Reviewing a minibinder against the endodeoxyribonuclease RusA

The binder covers one edge and the adjoining face of a beta sheet in the target, crossover junction endodeoxyribonuclease RusA. This 73-residue minibinder pairs a strand with the target's N-terminal strand and lays two helices across the sheet's hydrophobic and charged side chains. All structures and outcomes here are computed, and none has been checked by experiment.

Target sequence: MLEFRSYTVPYPPSVNRIWRAVEGRVVLSKVGRDYYRKAEAHVLKPGRVPPAITGCCVVWVRLWMPDNRARDIDNPIKVLFDLLTRCKVWVDDSQVDELHVSRARDENGGRVDIIVQYN

Starting binder: QDNVPVRFESSGPNAEYRRAIRAGIAAGRREVRAVRRALGRRLTEAEAIAILSRHSRLALLRLDFGPDAELPQ

Here is the predicted structure of the unmutated complex.
């Protein structure tokens, strides 16, 4: 079987706002906790959660930019992969064999579209 | 069997991606049938998945990078 899972989630805050250092540890900031709460609600459907993908994945990420500020396209990737791991979409992001990232514009506050392809 | 089931699951509106994947899978199924006829045998599941995967990847690539985009050789 050839399978595709599609997710649309809010555009994440910059990586330097998601995490903060506390006593030599790195923990989620309030901004980070709020982001994951919202984004996880978009990934997880009410009622049923499909099994985690255990095999190799090809991932497509389309970044719908929230504004025209200069942004690196790799900056949000760690946050998005951590989101999918937190939601048990896969076991670990080491399962990703191919990653494709593209930029687009969205004047309505931004979003991210993610396709996970596996078999 | 070379009639590989394909499933698409979505947590939100993704009409553009869904349409591209669906078009790619349709093109892939046409190629599977053509290759089966040329070879005179059914394809294995792995052979059919490779064809469907290539067409879906091409469709997604063209969605993101334009209609003239090509997969690397």
């Amino acid at each position: 079987m050839l399978e595709f899972r599609s997710y649309t989630v809010p555009y994440p805050p910059s990586v330097n706002r998601i995490w903060r250092a506390v006593e030599g540890r790195v923990v989620l900031s309030k901004v980070g906790r709020d982001y994951y709460r919202k984004a996880e609600a978009h990934v997880l459907k009410p009622g049923r959660v499909p099994p985690a993908i255990t095999g190799c994945c090809v991932v497509w990420v389309r970044l719908w930019m929230p504004d025209n500020r200069a942004r690196d396209i790799d900056n949000p990737i760690k946050v998005l992969f951590d989101l999918l791991t937190r939601c048990k979409v896969w076991v670990d992001d080491s399962q990703v064999d191919e990653l494709h990232v593209s930029r687009a514009r969205d004047e309505n506050g931004g979003r991210v579209d993610i396709i996970v392809q596996y078999n | 069997q070379d009639n590989v089931p394909v499933r698409f699951e979505s947590s939100g509106p993704n009409a553009e991606y869904r349409r591209a994947i669906r078009a790619g899978i349709a093109a892939g199924r046409r190629e599977v049938r053509a290759v089966r006829r040329a070879l005179g045998r059914r394809l294995t599941e792995a052979e059919a998945i490779a064809i469907l995967s290539r067409h879906s990847r091409l469709a997604l690539l063209r969605l993101d990078f334009g209609p003239d985009a090509e997969l690397p050789q």

R7K+F8Y alters the binder's pairing strand, where Arg7 forms a salt bridge with target Glu3 and Phe8 rests on target Phe4, Ser6 and Ile115. Predicted affinity falls sharply from the start. The variant cannot be placed reliably on the target, and either mutation could be responsible.

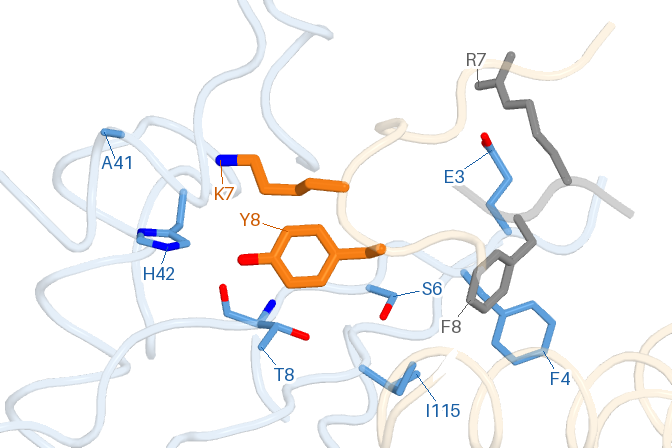
R7K+F8Y overlaid on the earlier pose near target Glu3, Phe4 and Ser6, with old side chains gray, new ones orange and target residues blue. In every panel, a dashed line is a polar contact in that particular model; a bond that most other predictions lack is treated as absent in the text.

Y17Q+I25M changes the binder's first helix, where Tyr17 lies against target Arg62, Asp113 and Ile115, and Ile25 meets target Phe4. The variant ranks far lower. No dependable binding mode emerges, perhaps because two flexible side chains cover the sheet less well.

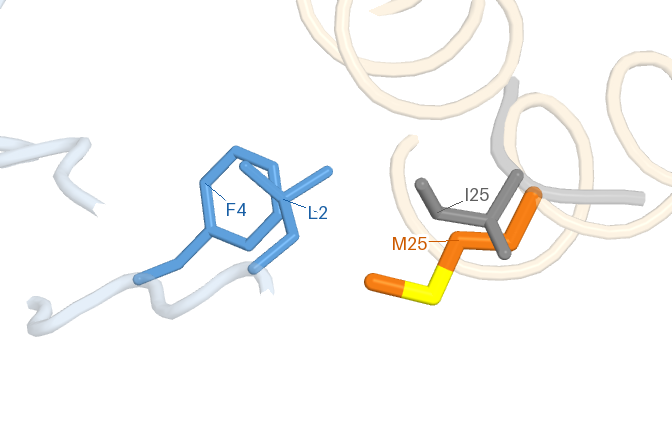
I25M overlaid on the earlier pose, beside target Leu2 and Phe4.

S11N replaces a loop serine that pairs backbones with target Ser6 and hydrogen-bonds to the backbone of target His42. Predicted affinity rises, making this the running best. Asn11 keeps those bonds, adds others to target Thr8 and Lys45, and touches target Tyr7. The longer amide probably extends the polar network beyond the strand's end.

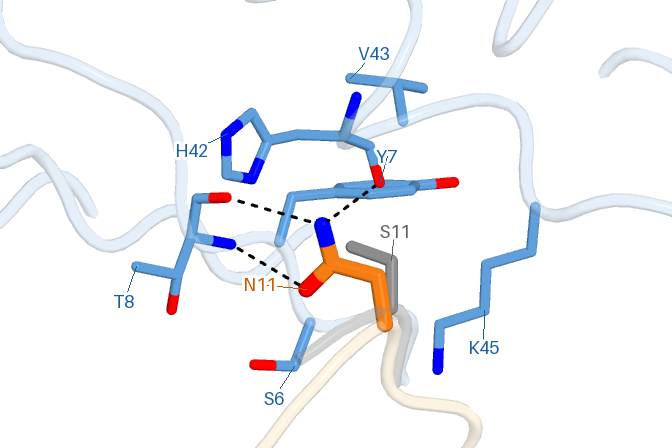
S11N with target Ser6, Tyr7, Thr8, His42 and Lys45.

V4F+L61Y puts aromatic rings in place of Val4, which touches target Met1, and Leu61, which touches target Trp60. The result is a predicted loss. Tyr61 still meets the tryptophan, but binder Phe4 finds no stable partner. Binder Pro5 loses its backbone bond to target Leu2 and binder Arg7 its salt bridge, suggesting that the strand's beginning loosens.

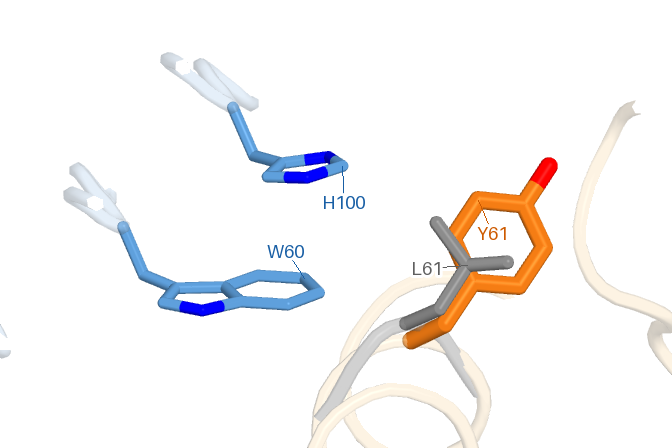
L61Y beside target Trp60 and His100.

I21W enlarges a first-helix residue that sits on target Phe4. This variant is predicted to bind far more weakly. Trp21 keeps that contact, but binder Val6 loses its own with the same ring, so the indole may crowd the space between helix and strand.

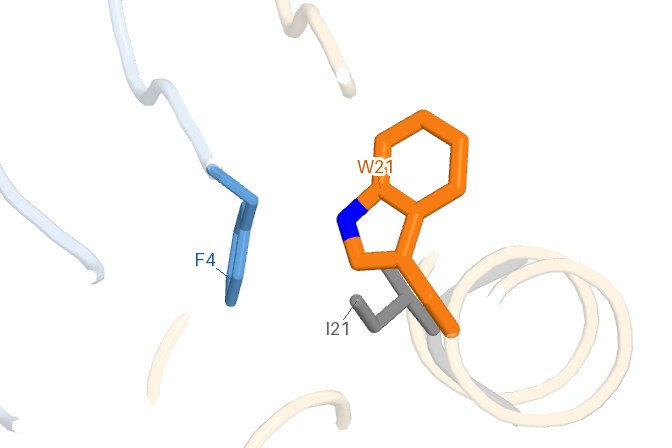
I21W next to target Phe4.

P5Y+I21W combines that mutation with replacement of Pro5, which touches target Met1 and pairs backbones with target Leu2. It ranks far below the running best, with no trustworthy placement. Since I21W is costly alone, the effect of Tyr5 remains unclear.

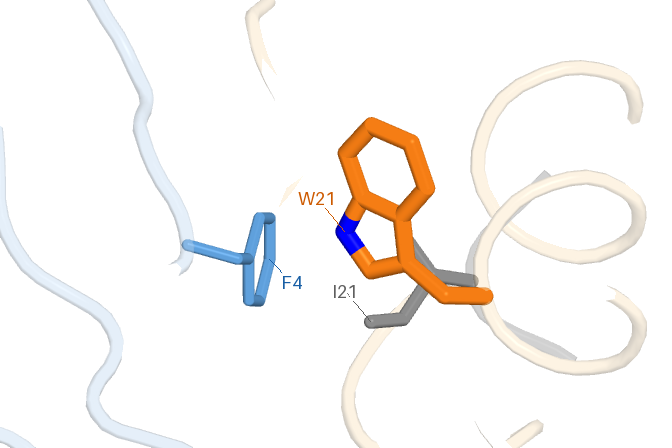
I21W and target Phe4 in the P5Y+I21W variant.

N14H+A15D changes Asn14, a loop residue hydrogen-bonded to target Ser6, and Ala15, which begins the first helix and has no lasting target contact. The pair outperforms the running best in silico and is carried forward. His14 bonds to target Ser6 and Thr8 and leans on target Tyr7, while binder Tyr17 gains a hydrogen bond to target Asp113. Asp15 stays off the interface, so histidine is the likelier contributor, though neither is tested alone.

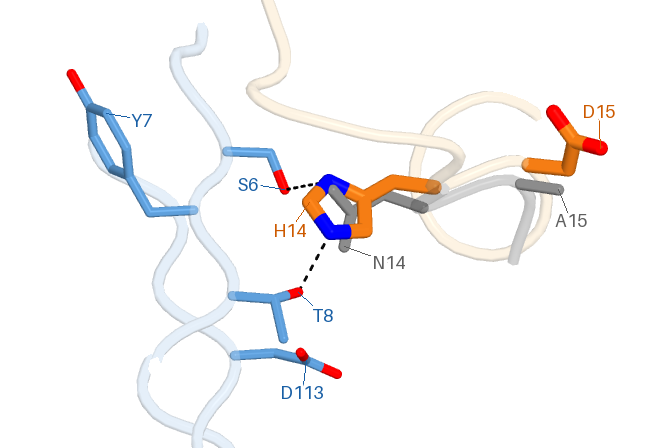
N14H+A15D with target Ser6, Tyr7, Thr8 and Asp113.

S10K+H14Y replaces that histidine along with Ser10, a strand residue that only grazes target Ser6 and Lys45. A large predicted loss follows, and the complex is too uncertain to interpret. Lysine might be repelled by target Lys45, or tyrosine might be too long for the loop site.

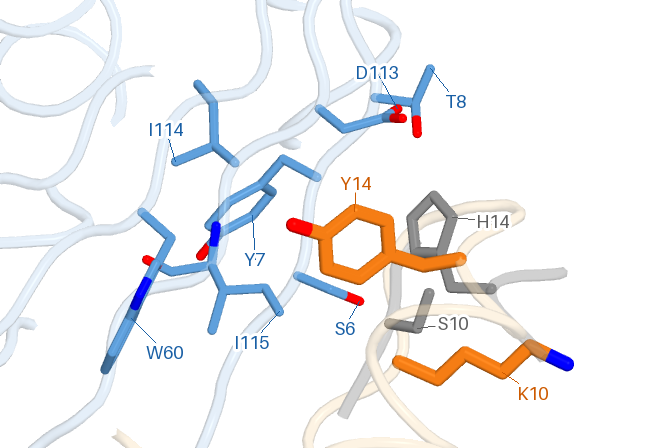
S10K+H14Y near target Ser6, Tyr7, Thr8 and Asp113.

L60P changes a second-helix leucine that contacts target Trp60 and Ile115. Predicted affinity falls steeply. Pro60 reaches only the tryptophan, and binder Asp64 loses its hydrogen bond to target Ser102. Despite new contacts elsewhere, proline probably distorts the helix, since it lacks a backbone amide hydrogen.

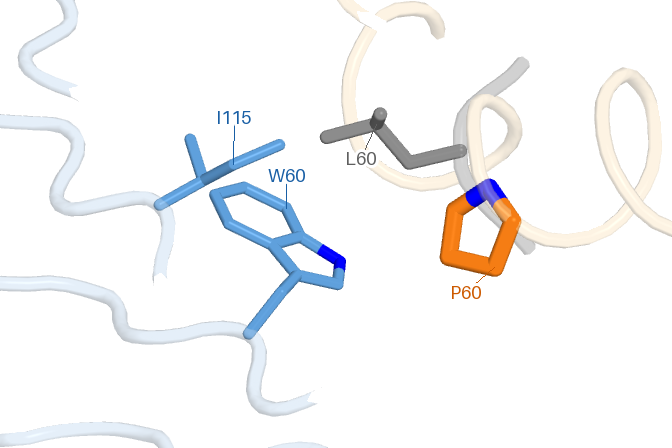
L60P with target Trp60 and Ile115.

E9I+Y17F alters Glu9, whose backbone pairs with target Phe4 and Ser6, and Tyr17, which bonds to target Asp113 and covers target Ile115. The variant ranks lower. Ile9 preserves the pairing and adds contact with target Glu3 and Pro50, while Phe17 stays on the sheet without the hydrogen bond. The extra packing may not repay the loss of polar groups.

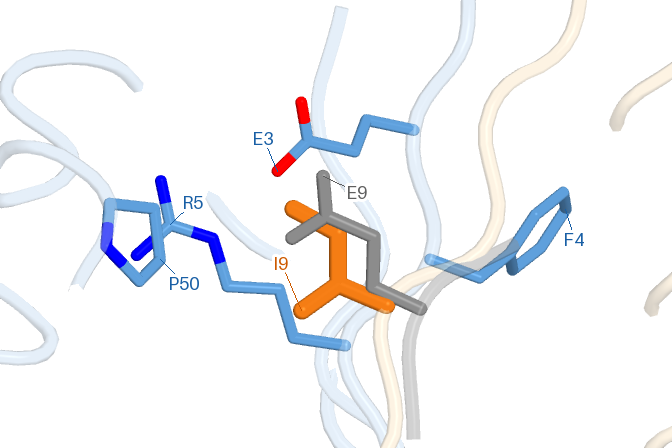
E9I among target Glu3, Phe4, Arg5 and Pro50.

R7Q+L60Y swaps out Arg7, the salt-bridge partner of target Glu3, and Leu60, which rests on target Trp60 and Ile115. It underperforms heavily in silico and yields no credible docked structure. Lost charge pairing and crowding by tyrosine are both plausible causes.

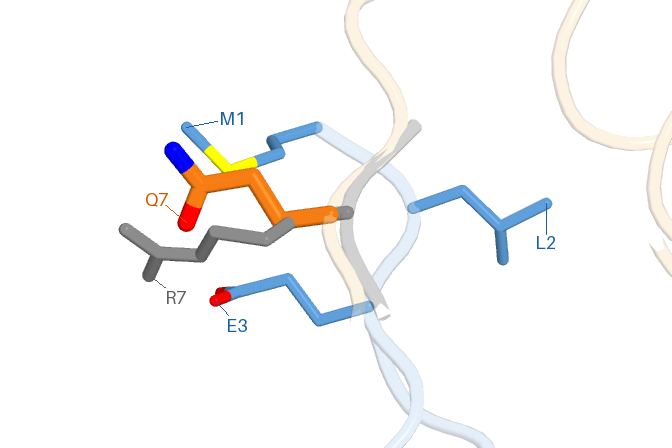
R7Q beside target Met1, Leu2 and Glu3.

E9D+E16W shortens Glu9, paired with target Phe4 and Ser6, and replaces Glu16, which forms a salt bridge from the first helix to target Arg62. Binding is predicted to be weaker. Trp16 spreads over target Arg62, Asp113 and Ile115, but Asp9 no longer pairs with target Ser6, and binder Asn11 loses its bonds to target Thr8, His42 and Lys45. Aspartate is a poor strand former, which could explain this fraying.

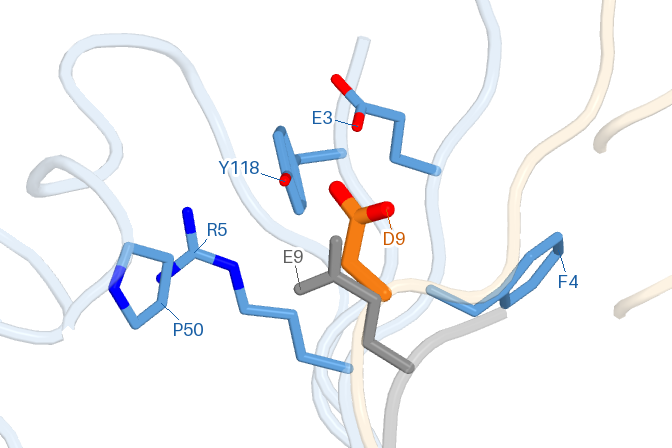
E9D with target Glu3, Phe4, Arg5 and Pro50.

V6Y+R57Y changes Val6, which touches target Leu2 and Phe4, and Arg57, which lies along target Trp60 and pairs its charge with target Glu98. The predicted loss is large. Tyr6 keeps the valine's partners, Tyr57 trades the salt bridge for contact with target His100, and binder Val4 and Arg7 slip off target Met1. Both the missing charge and the bulkier strand may matter.

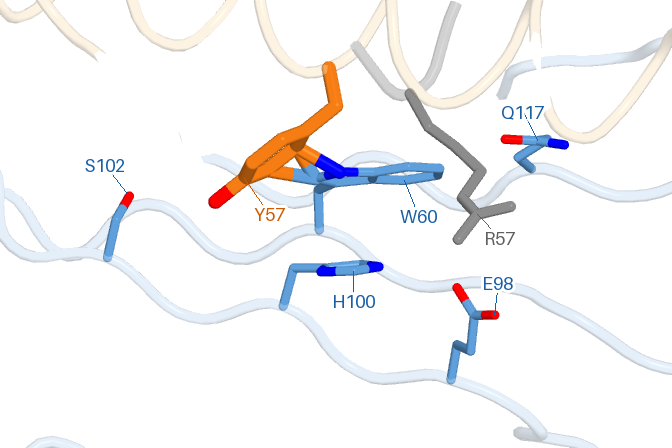
R57Y near target Trp60, Glu98 and His100.

D64L replaces a second-helix aspartate that forms a salt bridge with target Arg62 and a hydrogen bond with target Ser102. The variant is predicted to bind more tightly and becomes the running best. Leu64 gives up both bonds and settles against target Trp60 and Ser102, while binder Ser56 gains a hydrogen bond to target Gln117. Covering the tryptophan is probably worth more here than polar bonds that compete with water.

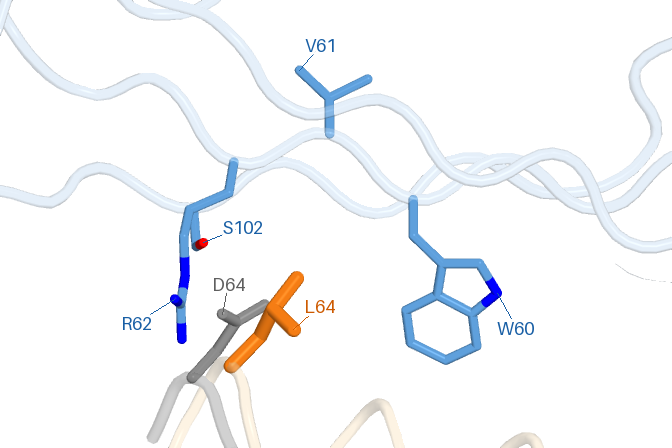
D64L with target Trp60, Arg62 and Ser102.

G12P stiffens the binder's loop at a glycine that just brushes target Lys45. Predicted affinity falls. Pro12 meets target Thr8, but binder Asn11 loses its hold on target Tyr7 and Thr8, and binder Ser10 leaves target Ser6. Glycine's flexibility seems to help position its neighbors.

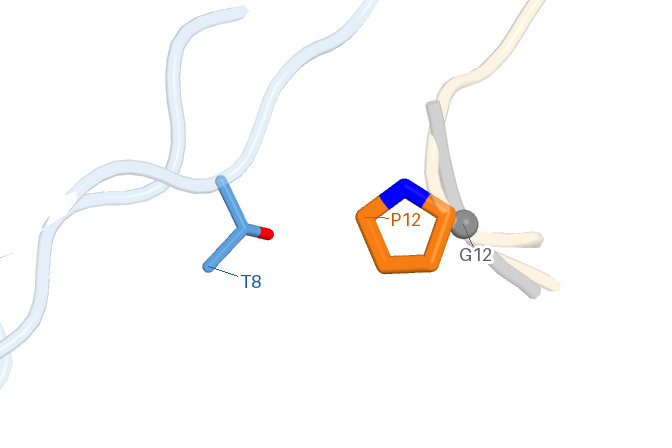
G12P beside target Thr8.

S56A+L64D changes Ser56, which touches target Phe4 and bonds to target Gln117, and reverts Leu64, which lies on target Trp60 and Ser102. The pair ranks lower. Ala56 keeps the packing but cannot form the hydrogen bond, Asp64 recovers its polar bonds, and binder Leu61 leaves target Trp60. This fits a preference for leucine at binder position 64, although S56A may share the cost.

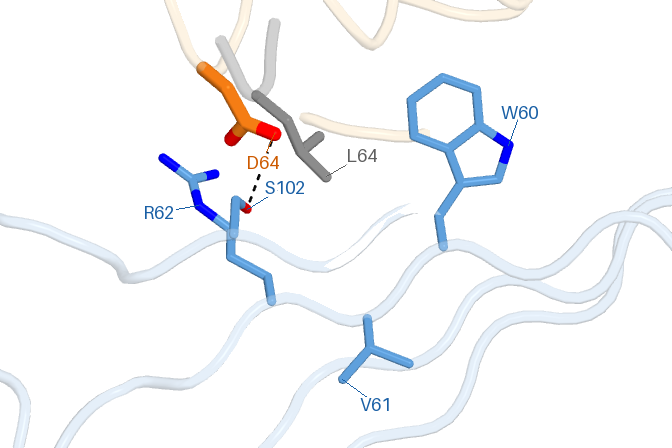
L64D with target Trp60, Arg62 and Ser102.

V4M+L64R replaces the same leucine together with Val4, the neighbor of target Met1. The variant is predicted to bind much more weakly. Met4 makes no persistent contact, Arg64 sits close to target Arg62, and binder Tyr17 loses its bond to target Asp113. Repulsion between the arginines is a likely factor, but it is not isolated.

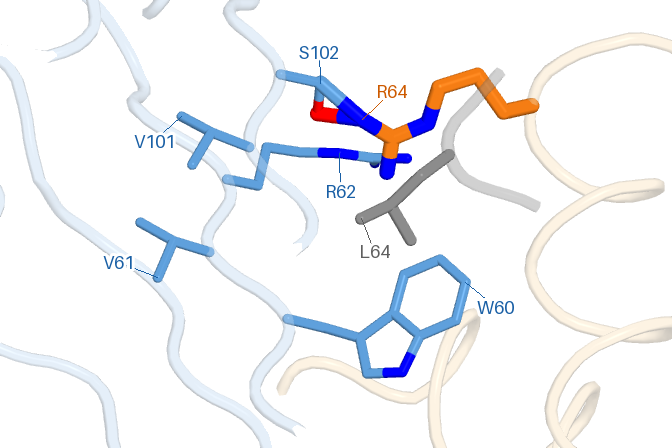
L64R near target Trp60, Arg62 and Ser102.

F8W enlarges the strand aromatic that contacts target Phe4 and Ser6. Predicted affinity is essentially unchanged, so the running best retains Phe8. Trp8 and binder Ser10 both hydrogen-bond to target Ser6 instead of packing as before, apparently an even exchange.

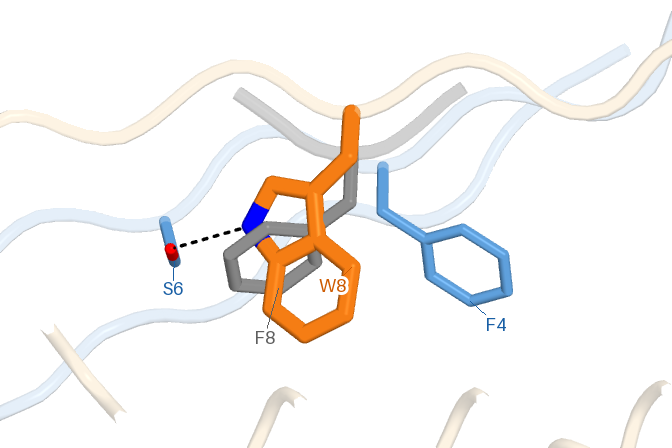
F8W beside target Phe4 and Ser6.

The best design overall carries S11N+N14H+A15D+D64L. It ranks far higher than the start, and its interface is predicted with confidence.

Final binder: QDNVPVRFESNGPHDEYRRAIRAGIAAGRREVRAVRRALGRRLTEAEAIAILSRHSRLALLRLLFGPDAELPQ

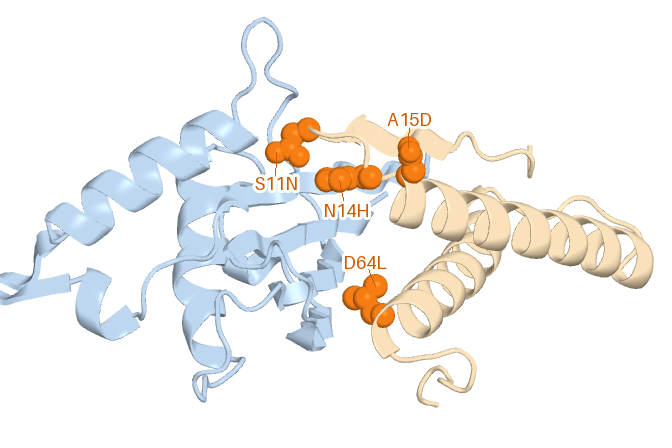
The final complex, with the target pale blue, the binder pale orange and the side chains of S11N+N14H+A15D+D64L as orange spheres.

The predictions favor a binder whose backbone, from Pro5 to Asn11, pairs with the target's edge from Leu2 to Ser6. The following binder loop does best with hydrogen-bonding side chains, Asn11 and His14 (tested alongside Asp15), and a flexible Gly12. Moderately sized hydrophobic residues, binder Val6, Phe8 and Ile21, surround target Phe4, with tryptophan tolerated at binder position 8. Binder Tyr17 offers a ring to target Ile115 and a hydroxyl to target Asp113, while leucines at binder positions 60, 61 and 64 cover target Trp60. Binder Glu16 and Arg57 retain salt bridges to target Arg62 and Glu98, though their separate value is untested. Binder Arg7 is also worth keeping provisionally, although the final model places it near the like charge of target Arg48.

The predictions disfavor tryptophan at binder position 21 and proline at 12 or 60. With less certainty, because the mutations come in pairs, they also argue against larger residues at binder position 4, aspartate at 9 and a positive charge at 64.